# Mutating a minibinder against an EGF-like calcium-binding domain-containing protein

The site on this target, an EGF-like calcium-binding domain-containing protein, poses a mixed chemical problem. Its strands and loops place aromatic and aliphatic side chains among charged and polar groups. A binder must cover the nonpolar surface while compensating any polar group it shields from water.

Target sequence: DVDECALGSHNCSSDQTCYNIQGSFRCLSYDCPPNYRRASDTRCERISCHDYLGCADAPARITHYALTFPDSVRTPANIFRIGPSPAFVGDSILLSIPSGNELGYFATRKLNSHTGVVLLRRPIVGGAHDFLLEAEMKLFRQGTVTSFVAKIFVFITTSPF

Starting minibinder, 78 residues: SLEEAIELAKKAIENGIPLFEDDNSRHYILKEGDKYYYVIILVDPDDDTLVLINANLLKGEPTKEQIEERRKFLKSLR

A model of the two together, with the target as the first chain:
Amino acid sequence: DVDECALGSHNCSSDQTCYNIQGSFRCLSYDCPPNYRRASDTRCERISCHDYLGCADAPARITHYALTFPDSVRTPANIFRIGPSPAFVGDSILLSIPSGNELGYFATRKLNSHTGVVLLRRPIVGGAHDFLLEAEMKLFRQGTVTSFVAKIFVFITTSPF
Amino acid sequence: SLEEAIELAKKAIENGIPLFEDDNSRHYILKEGDKYYYVIILVDPDDDTLVLINANLLKGEPTKEQIEERRKFLKSLR
């Protein structure tokens, strides 16, 4: 395969990271949106929430991940684990994938009150595929609800084995 | 089981054939007896903790050529 990102044949903007896929590339933005500060190369934290109802619904933290799996994985396959670290007694979570799962290949599943997974429900057919998922965890802790979002780039490669 | 998965991950890190490593994922081929597994370990780079272990039993022994081609392909993704 040609390394599109190294050869400079991509047209990603300067604030994007180039990620090769089979026969092409994808531009991923890890920039923090307005009202977020950068906590690390991949993590944004909400700066402030003025006293209005809509702000509390915005995620307190956005973290970016890039994962690679072979298309030979047996489905259903856990591809990402979500939960508070550390977990406190009484924690409860609610999981969803509000974006990027329009074709229905993925789902969430709770393993217990404070841990869950994103799973690939069905085998990928027809060669390599990539997805940009937004997985949301709502954490219910001591009377407070906090939202966390993982932006997960999932690349499913072809595999000879 | 969780204990079995953790043991496979330890073996893959110690004795496996590494295929790929980036910020979040590690891919290995692990021989256990006469069986071969494709092991994927996901980590959180901020605290270097284990997030997920995925292991699939392969149909048979991959050839050296297959392993090298897979390694080259995965390296090209980053």

All structures and binding outcomes here are computed predictions, not laboratory measurements. Each variant is made from, and compared with, the best design so far. Mutated positions always belong to the binder.

## R to Q at position 70

This mutation in helix 2 makes predicted binding much weaker. Binder R70 hydrogen-bonds to target T157 and the T158 backbone and lies against S159 and F161. With glutamine, the model cannot place the binder reliably, perhaps because the shorter, neutral side chain cannot span these partners.

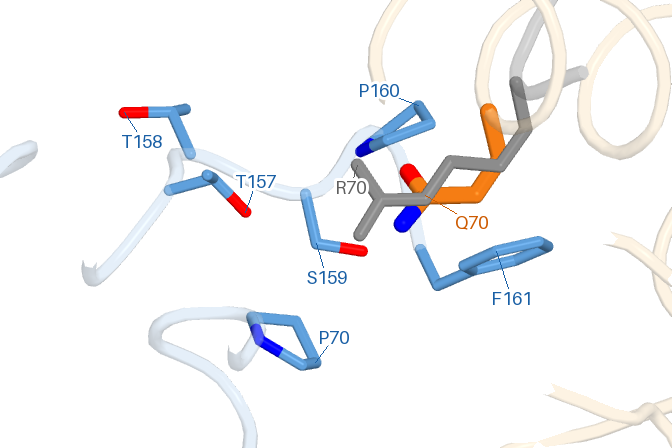
R to Q at position 70 near target T157, T158, S159 and F161, with the old side chain gray, the new one orange and target residues blue. In every panel, a dashed line is a polar contact in that particular model; some don't hold up in repeat predictions, and the text doesn't count them.

## I to T at position 40

Threonine at this strand 3 position scores far below the starting design. The isoleucine rests against target F69 and P70, and the variant has no dependable binding pose. A smaller, more polar side chain may cover that patch too poorly in this arrangement.

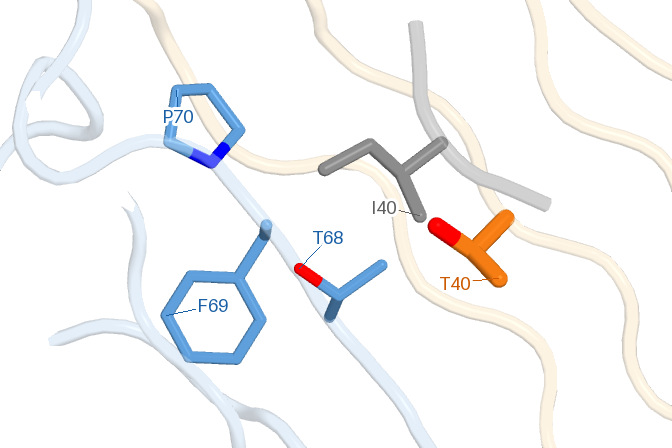
I to T at position 40, beside target T68, F69 and P70.

## R to M at position 78

Methionine at the binder's last residue underperforms badly in silico. Arginine lies against target Y19, and without it the complex is uncertain. The aromatic ring may favor a cationic neighbor. The starting design is retained.

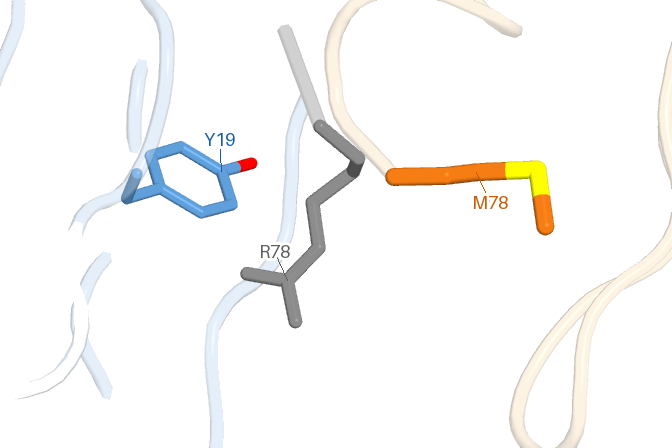
R to M at position 78, beside target Y19.

## L to N at position 52

With asparagine in this strand 4 position, predicted binding is stronger. Leucine touches target N78 and I79, whereas asparagine sits against F80 and R81 and hydrogen-bonds to the R81 backbone.

The pose shifts as well. Binder N54 gains a hydrogen bond to the target I79 backbone, and binder L2 and N56 reach target R81 and A77, respectively. Binder H27 loses its hold on target T68, and binder D46 its packing against target R43. The amide plausibly favors an alignment in which strand 4 satisfies more of the target's backbone. The mutation is carried forward.

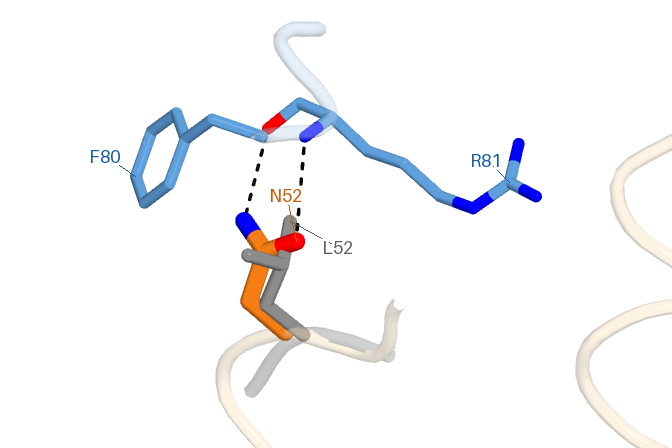
L to N at position 52, beside target F80 and R81, with the old binder superimposed on the new pose.

## E to L at position 69

Leucine at this helix 2 position scores above the best design so far. Glutamate only grazes target S159 and P160, while leucine settles against P160. The nonpolar proline ring probably suits a hydrocarbon better than a carboxylate. This mutation is also kept.

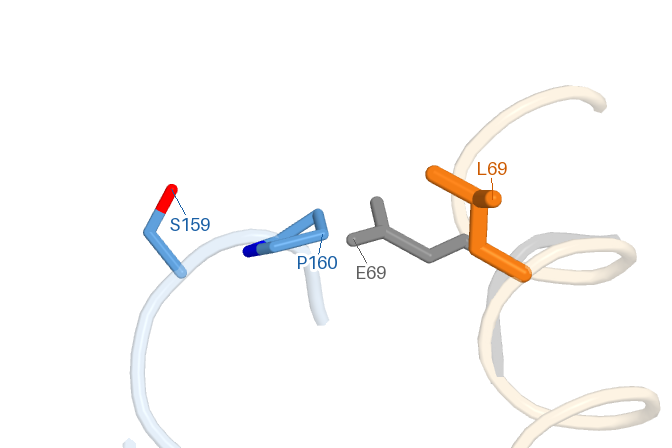
E to L at position 69, beside target S159 and P160.

## A to V at position 55

This strand 4 variant is far inferior by the score and is dropped. Alanine has no persistent contact with the target, yet valine leaves the binder's placement unresolved. The contacts do not explain the loss.

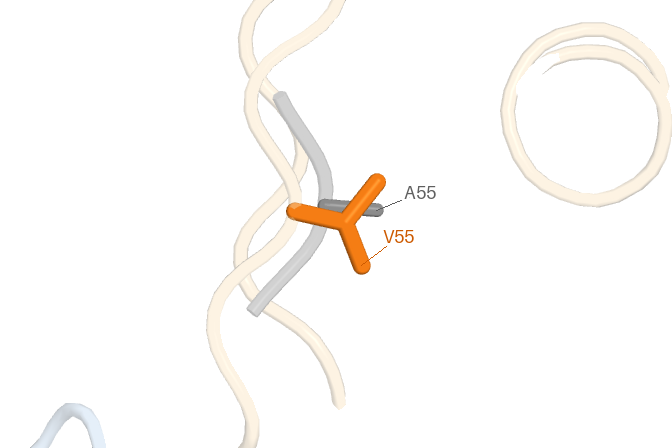
A to V at position 55, superimposed on the earlier pose, with no target residue near enough to draw.

## F to Y at position 73

Tyrosine here in helix 2 leaves predicted binding about the same. Both rings contact target T68, F155 and T157. Tyrosine adds a hydrogen bond to the target N20 backbone and touches F161, but binder P62 loses contact with that same phenylalanine. Gains and losses may cancel, and binder F73 stays.

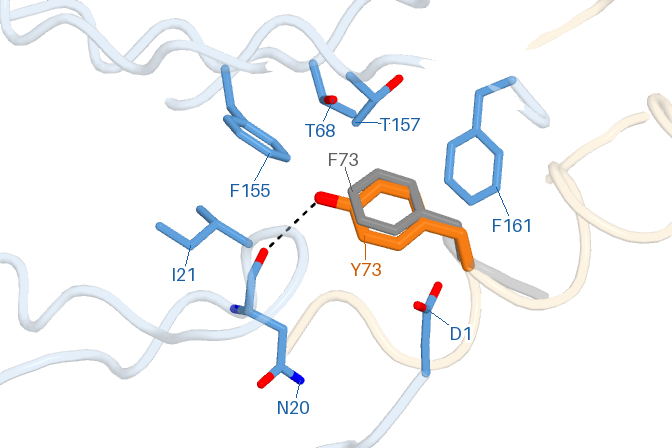
F to Y at position 73, among target N20, T68, F155, T157 and F161.

## N to L at position 52

Restoring leucine makes predicted binding much weaker. The contacts with target F80 and R81 disappear, including the backbone hydrogen bond, and leucine finds no stable partner. Binder F73 and L77 gain contacts with target Q22 and T68, respectively, but binder L69 leaves target P160. The reversal supports an aligning role for the asparagine, which is retained.

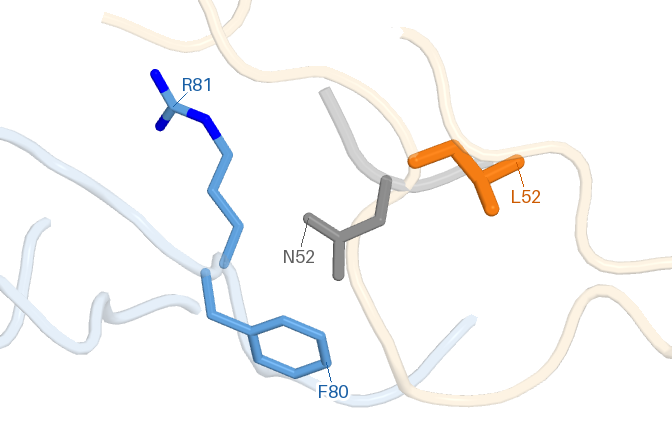
N to L at position 52, beside target F80 and R81.

## N to S at position 56

Serine at this strand 4 position scores far below the best design so far. Asparagine contacts target V73 and A77 and hydrogen-bonds to the N78 backbone. Serine yields no convincing complex; although polar, it may be too short to do the same work.

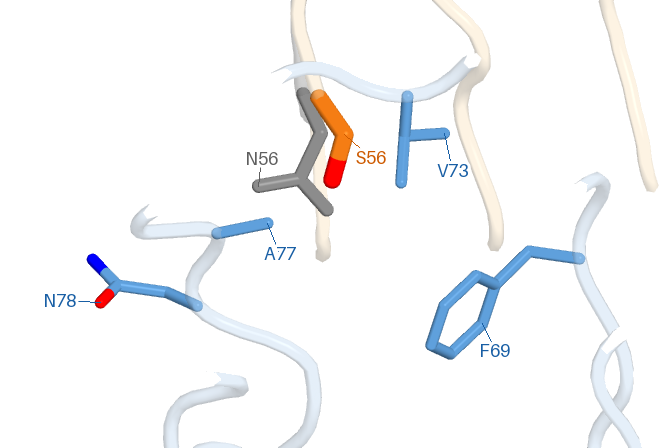
N to S at position 56, near target V73, A77 and N78.

## L to N at position 58

This mutation, in the loop after strand 4, underperforms by a wide margin in silico. Leucine covers target S72 and V73, and asparagine leaves the pose in doubt. Losing nonpolar contact with the valine is a likely cause. Leucine stays.

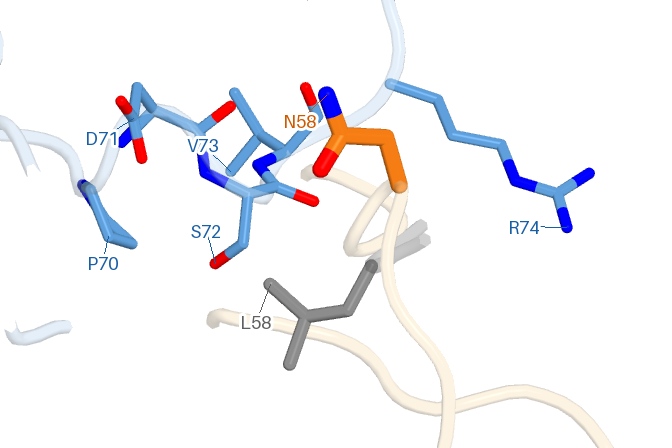
L to N at position 58, superimposed on the earlier pose, near target S72 and V73.

## I to N at position 40, A to V at 55, L to E at 57 and L to R at 77

Together, these mutations outperform the best design so far in silico, and all four are carried forward. In strand 4, binder E57 keeps leucine's packing and backbone pairing with target R74 and adds a salt bridge to it. In helix 2, binder R77 preserves the contact with target Y19 and the backbone pairing with N20, adding a hydrogen bond to Y19 and contact with T68.

Binder N40 touches target F69 as isoleucine does, and binder V55 has no lasting target contact. Elsewhere, binder Y38, N54 and Q66 gain contacts with target F69, N78 and P160, respectively. The new polar interactions are plausible contributors, but no mutation can be credited separately. Context evidently matters, since V55 is tolerated here despite its poor result alone.

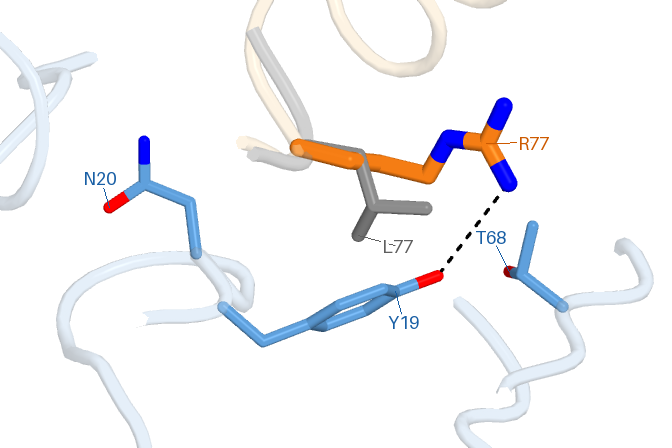
L to R at position 77, beside target Y19, N20 and T68.

## H to N at position 27, I to H at 29, N to E at 52 and N to S at 56

This combination is far inferior by the score and gives no reliable pose. In strand 2, binder H27 only brushes target T68 and binder I29 has no steady partner. Binder N52 and N56, however, hydrogen-bond to the target backbone at R81 and N78. Replacing them is the likelier cause, particularly as S56 has already fared poorly alone.

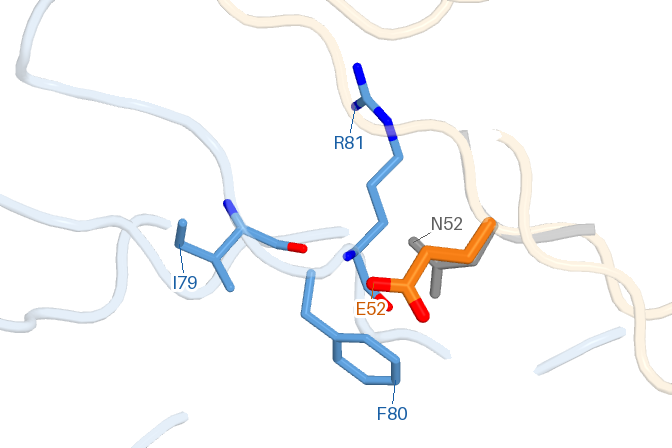
N to E at position 52, superimposed on the earlier pose, near target I79, F80 and R81.

## N to Q at position 40

The longer amide scores about level with the best design so far. Asparagine rests on target F69, whereas glutamine only skims L67, T68 and F69. Binder N52 also loses its contacts with target F80 and R81. In apparent compensation, binder D47 hydrogen-bonds to target Y65, and binder D48 forms a salt bridge with target R61 and pairs with the S85 backbone. N40 is retained.

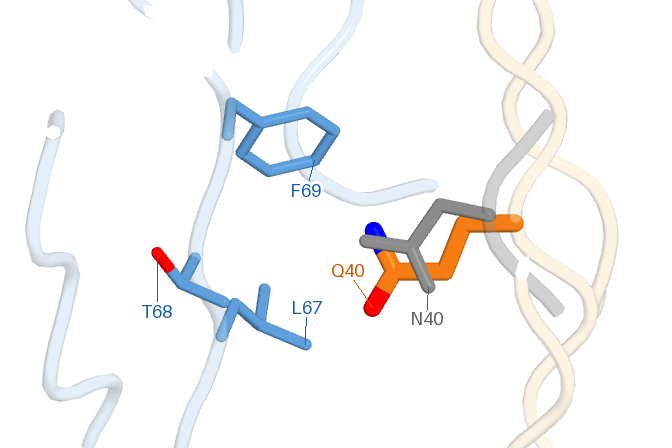
N to Q at position 40, beside target L67, T68 and F69.

## N to M at position 40, P to I at 45, F to M at 73 and S to D at 76

Predicted binding is much weaker with this set, and no clear pose emerges. Beforehand, binder N40 touches target F69, the binder's loop residue P45 grazes target T42, and the binder S76 backbone hydrogen-bonds to target N20. Binder F73 nestles among target I21, T68, F155 and T157. Losing that ring could be costly, but the effects cannot be separated.

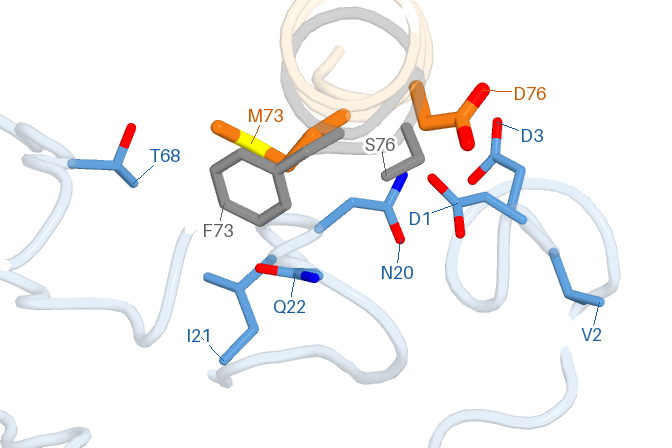
F to M at position 73 and S to D at position 76, near target D3, N20, I21, Q22 and T68.

## N to L at position 54

Leucine at this strand 4 position scores far below the best design so far. Asparagine contacts target N78 and I79 and hydrogen-bonds to the I79 backbone. Leucine touches I79 and F80 but cannot supply that bond, and binder Y38 and N40 both lose target F69. The amide may therefore help seat the neighboring strand as well as its own.

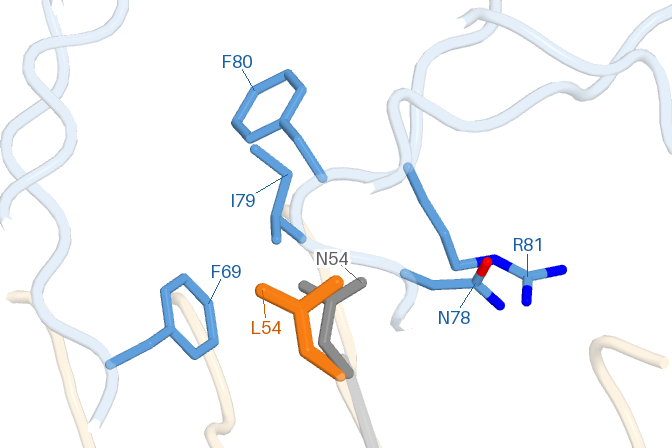
N to L at position 54, near target F69, N78, I79 and F80.

## N to S at position 56

Tried in the updated design, serine again makes predicted binding much weaker. No trustworthy pose replaces the one in which asparagine meets target V73, A77 and the N78 backbone. The salt bridge now available next door at binder E57 apparently cannot compensate.

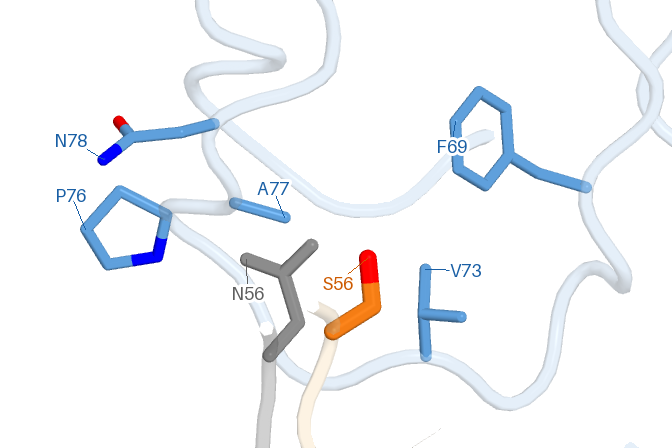
N to S at position 56, near target V73, P76, A77 and N78.

## L to P at position 42, N to L at 54, N to S at 56 and R to Q at 70

This variant underperforms severely in silico, and its placement is uncertain. In strand 3, binder L42 contacts target L67 and F80; proline, lacking a backbone NH, may distort that strand. The variant also removes the amides that bond to the target backbone at I79 and N78, and the arginine that bonds to target T68 and T157. Each of those three mutations has fared poorly alone, so proline's share is unknown.

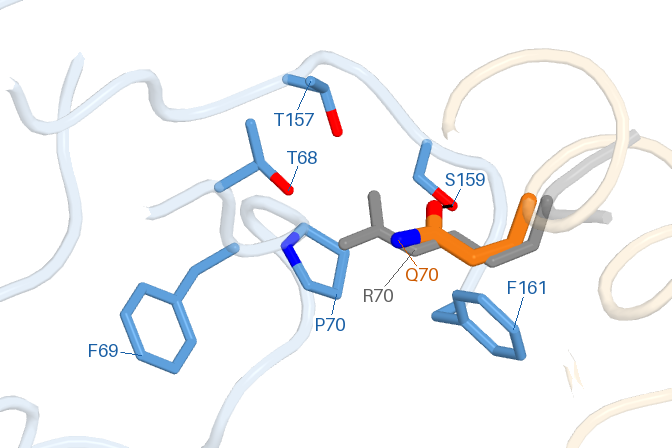
R to Q at position 70, near target T68, F69, P70, T157, S159 and F161.

## N to D at position 40, S to T at 76, R to E at 77 and R to E at 78

These mutations score far below the best design so far and leave no settled pose. Binder R77, which hydrogen-bonds to target Y19 and touches T68, has its charge reversed, as does binder R78, which by now has no lasting partner. Aspartate brings a charge to the position facing target F69, while threonine adds a branch where the binder backbone bonds to target N20. The added negative charge may suit these aromatic surroundings poorly, though no single mutation can be blamed.

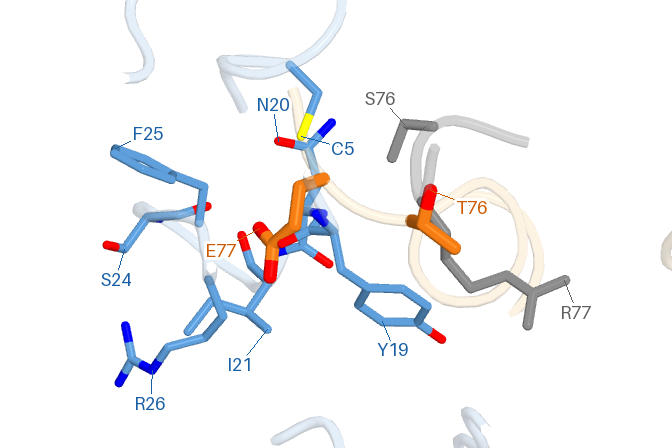
R to E at position 77 and S to T at position 76, superimposed on the earlier pose, near target Y19, N20 and I21.

## R to Q at position 70

On its own, glutamine is far inferior by the score to the best design so far. Binder R70 now hydrogen-bonds to target T68, including its backbone, and to T157, while lying against F69, P70 and F161. Glutamine again gives no credible complex, suggesting that arginine's reach and hydrogen-bond donors matter in both poses.

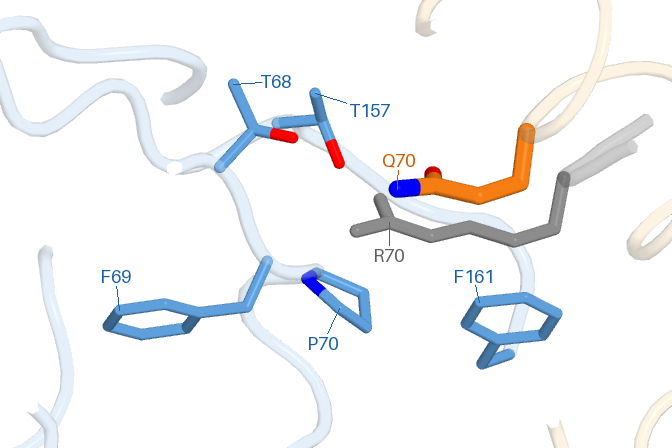
R to Q at position 70, among target T68, F69, P70, T157 and F161.

## The resulting design

The overall best design carries six mutations: I to N at position 40, L to N at 52, A to V at 55, L to E at 57, E to L at 69 and L to R at 77. It scores far above the starting design, and its interface is predicted with confidence.

Final sequence: SLEEAIELAKKAIENGIPLFEDDNSRHYILKEGDKYYYVNILVDPDDDTLVNINVNELKGEPTKEQIELRRKFLKSRR

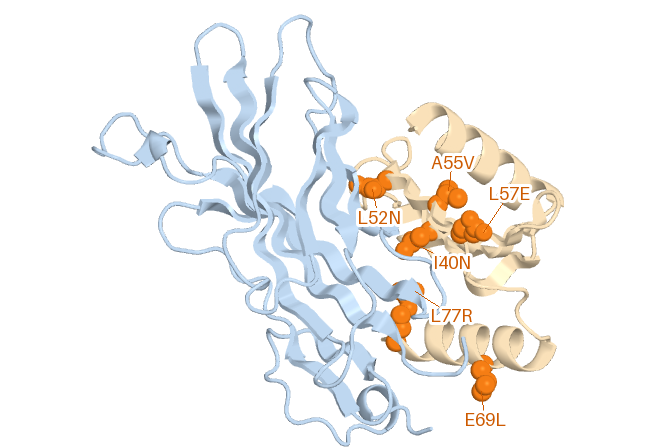
The whole final complex, with the target pale blue, the binder pale orange and the side chains that differ from the start as orange spheres.

## What this target wants from a binder

Along strand 4, the predictions favor asparagines at binder positions 52, 54 and 56, which hydrogen-bond to the target backbone at R81, I79 and N78. Just beyond them, a nonpolar leucine at 58 covers target V73. In helix 2, they favor arginine at 70 to bridge target T68 and T157, and leucine at 69 against target P160. Either phenylalanine or tyrosine serves at 73, beside target F155.

Glutamate at 57, opposite target R74, and arginine at 77, against target Y19, fit their partners, but their support comes from a combined variant. The same holds for asparagine at 40, where glutamine scores about the same.

The predictions argue against leucine at 52 or 54, serine at 56, asparagine at 58 and glutamine at 70. Threonine at 40 and methionine at 78 are also disfavored, at least in the starting design. Overall, they favor amides where the target exposes its backbone and hydrocarbon against its valine and terminal proline, with each choice rechecked when its neighbors change.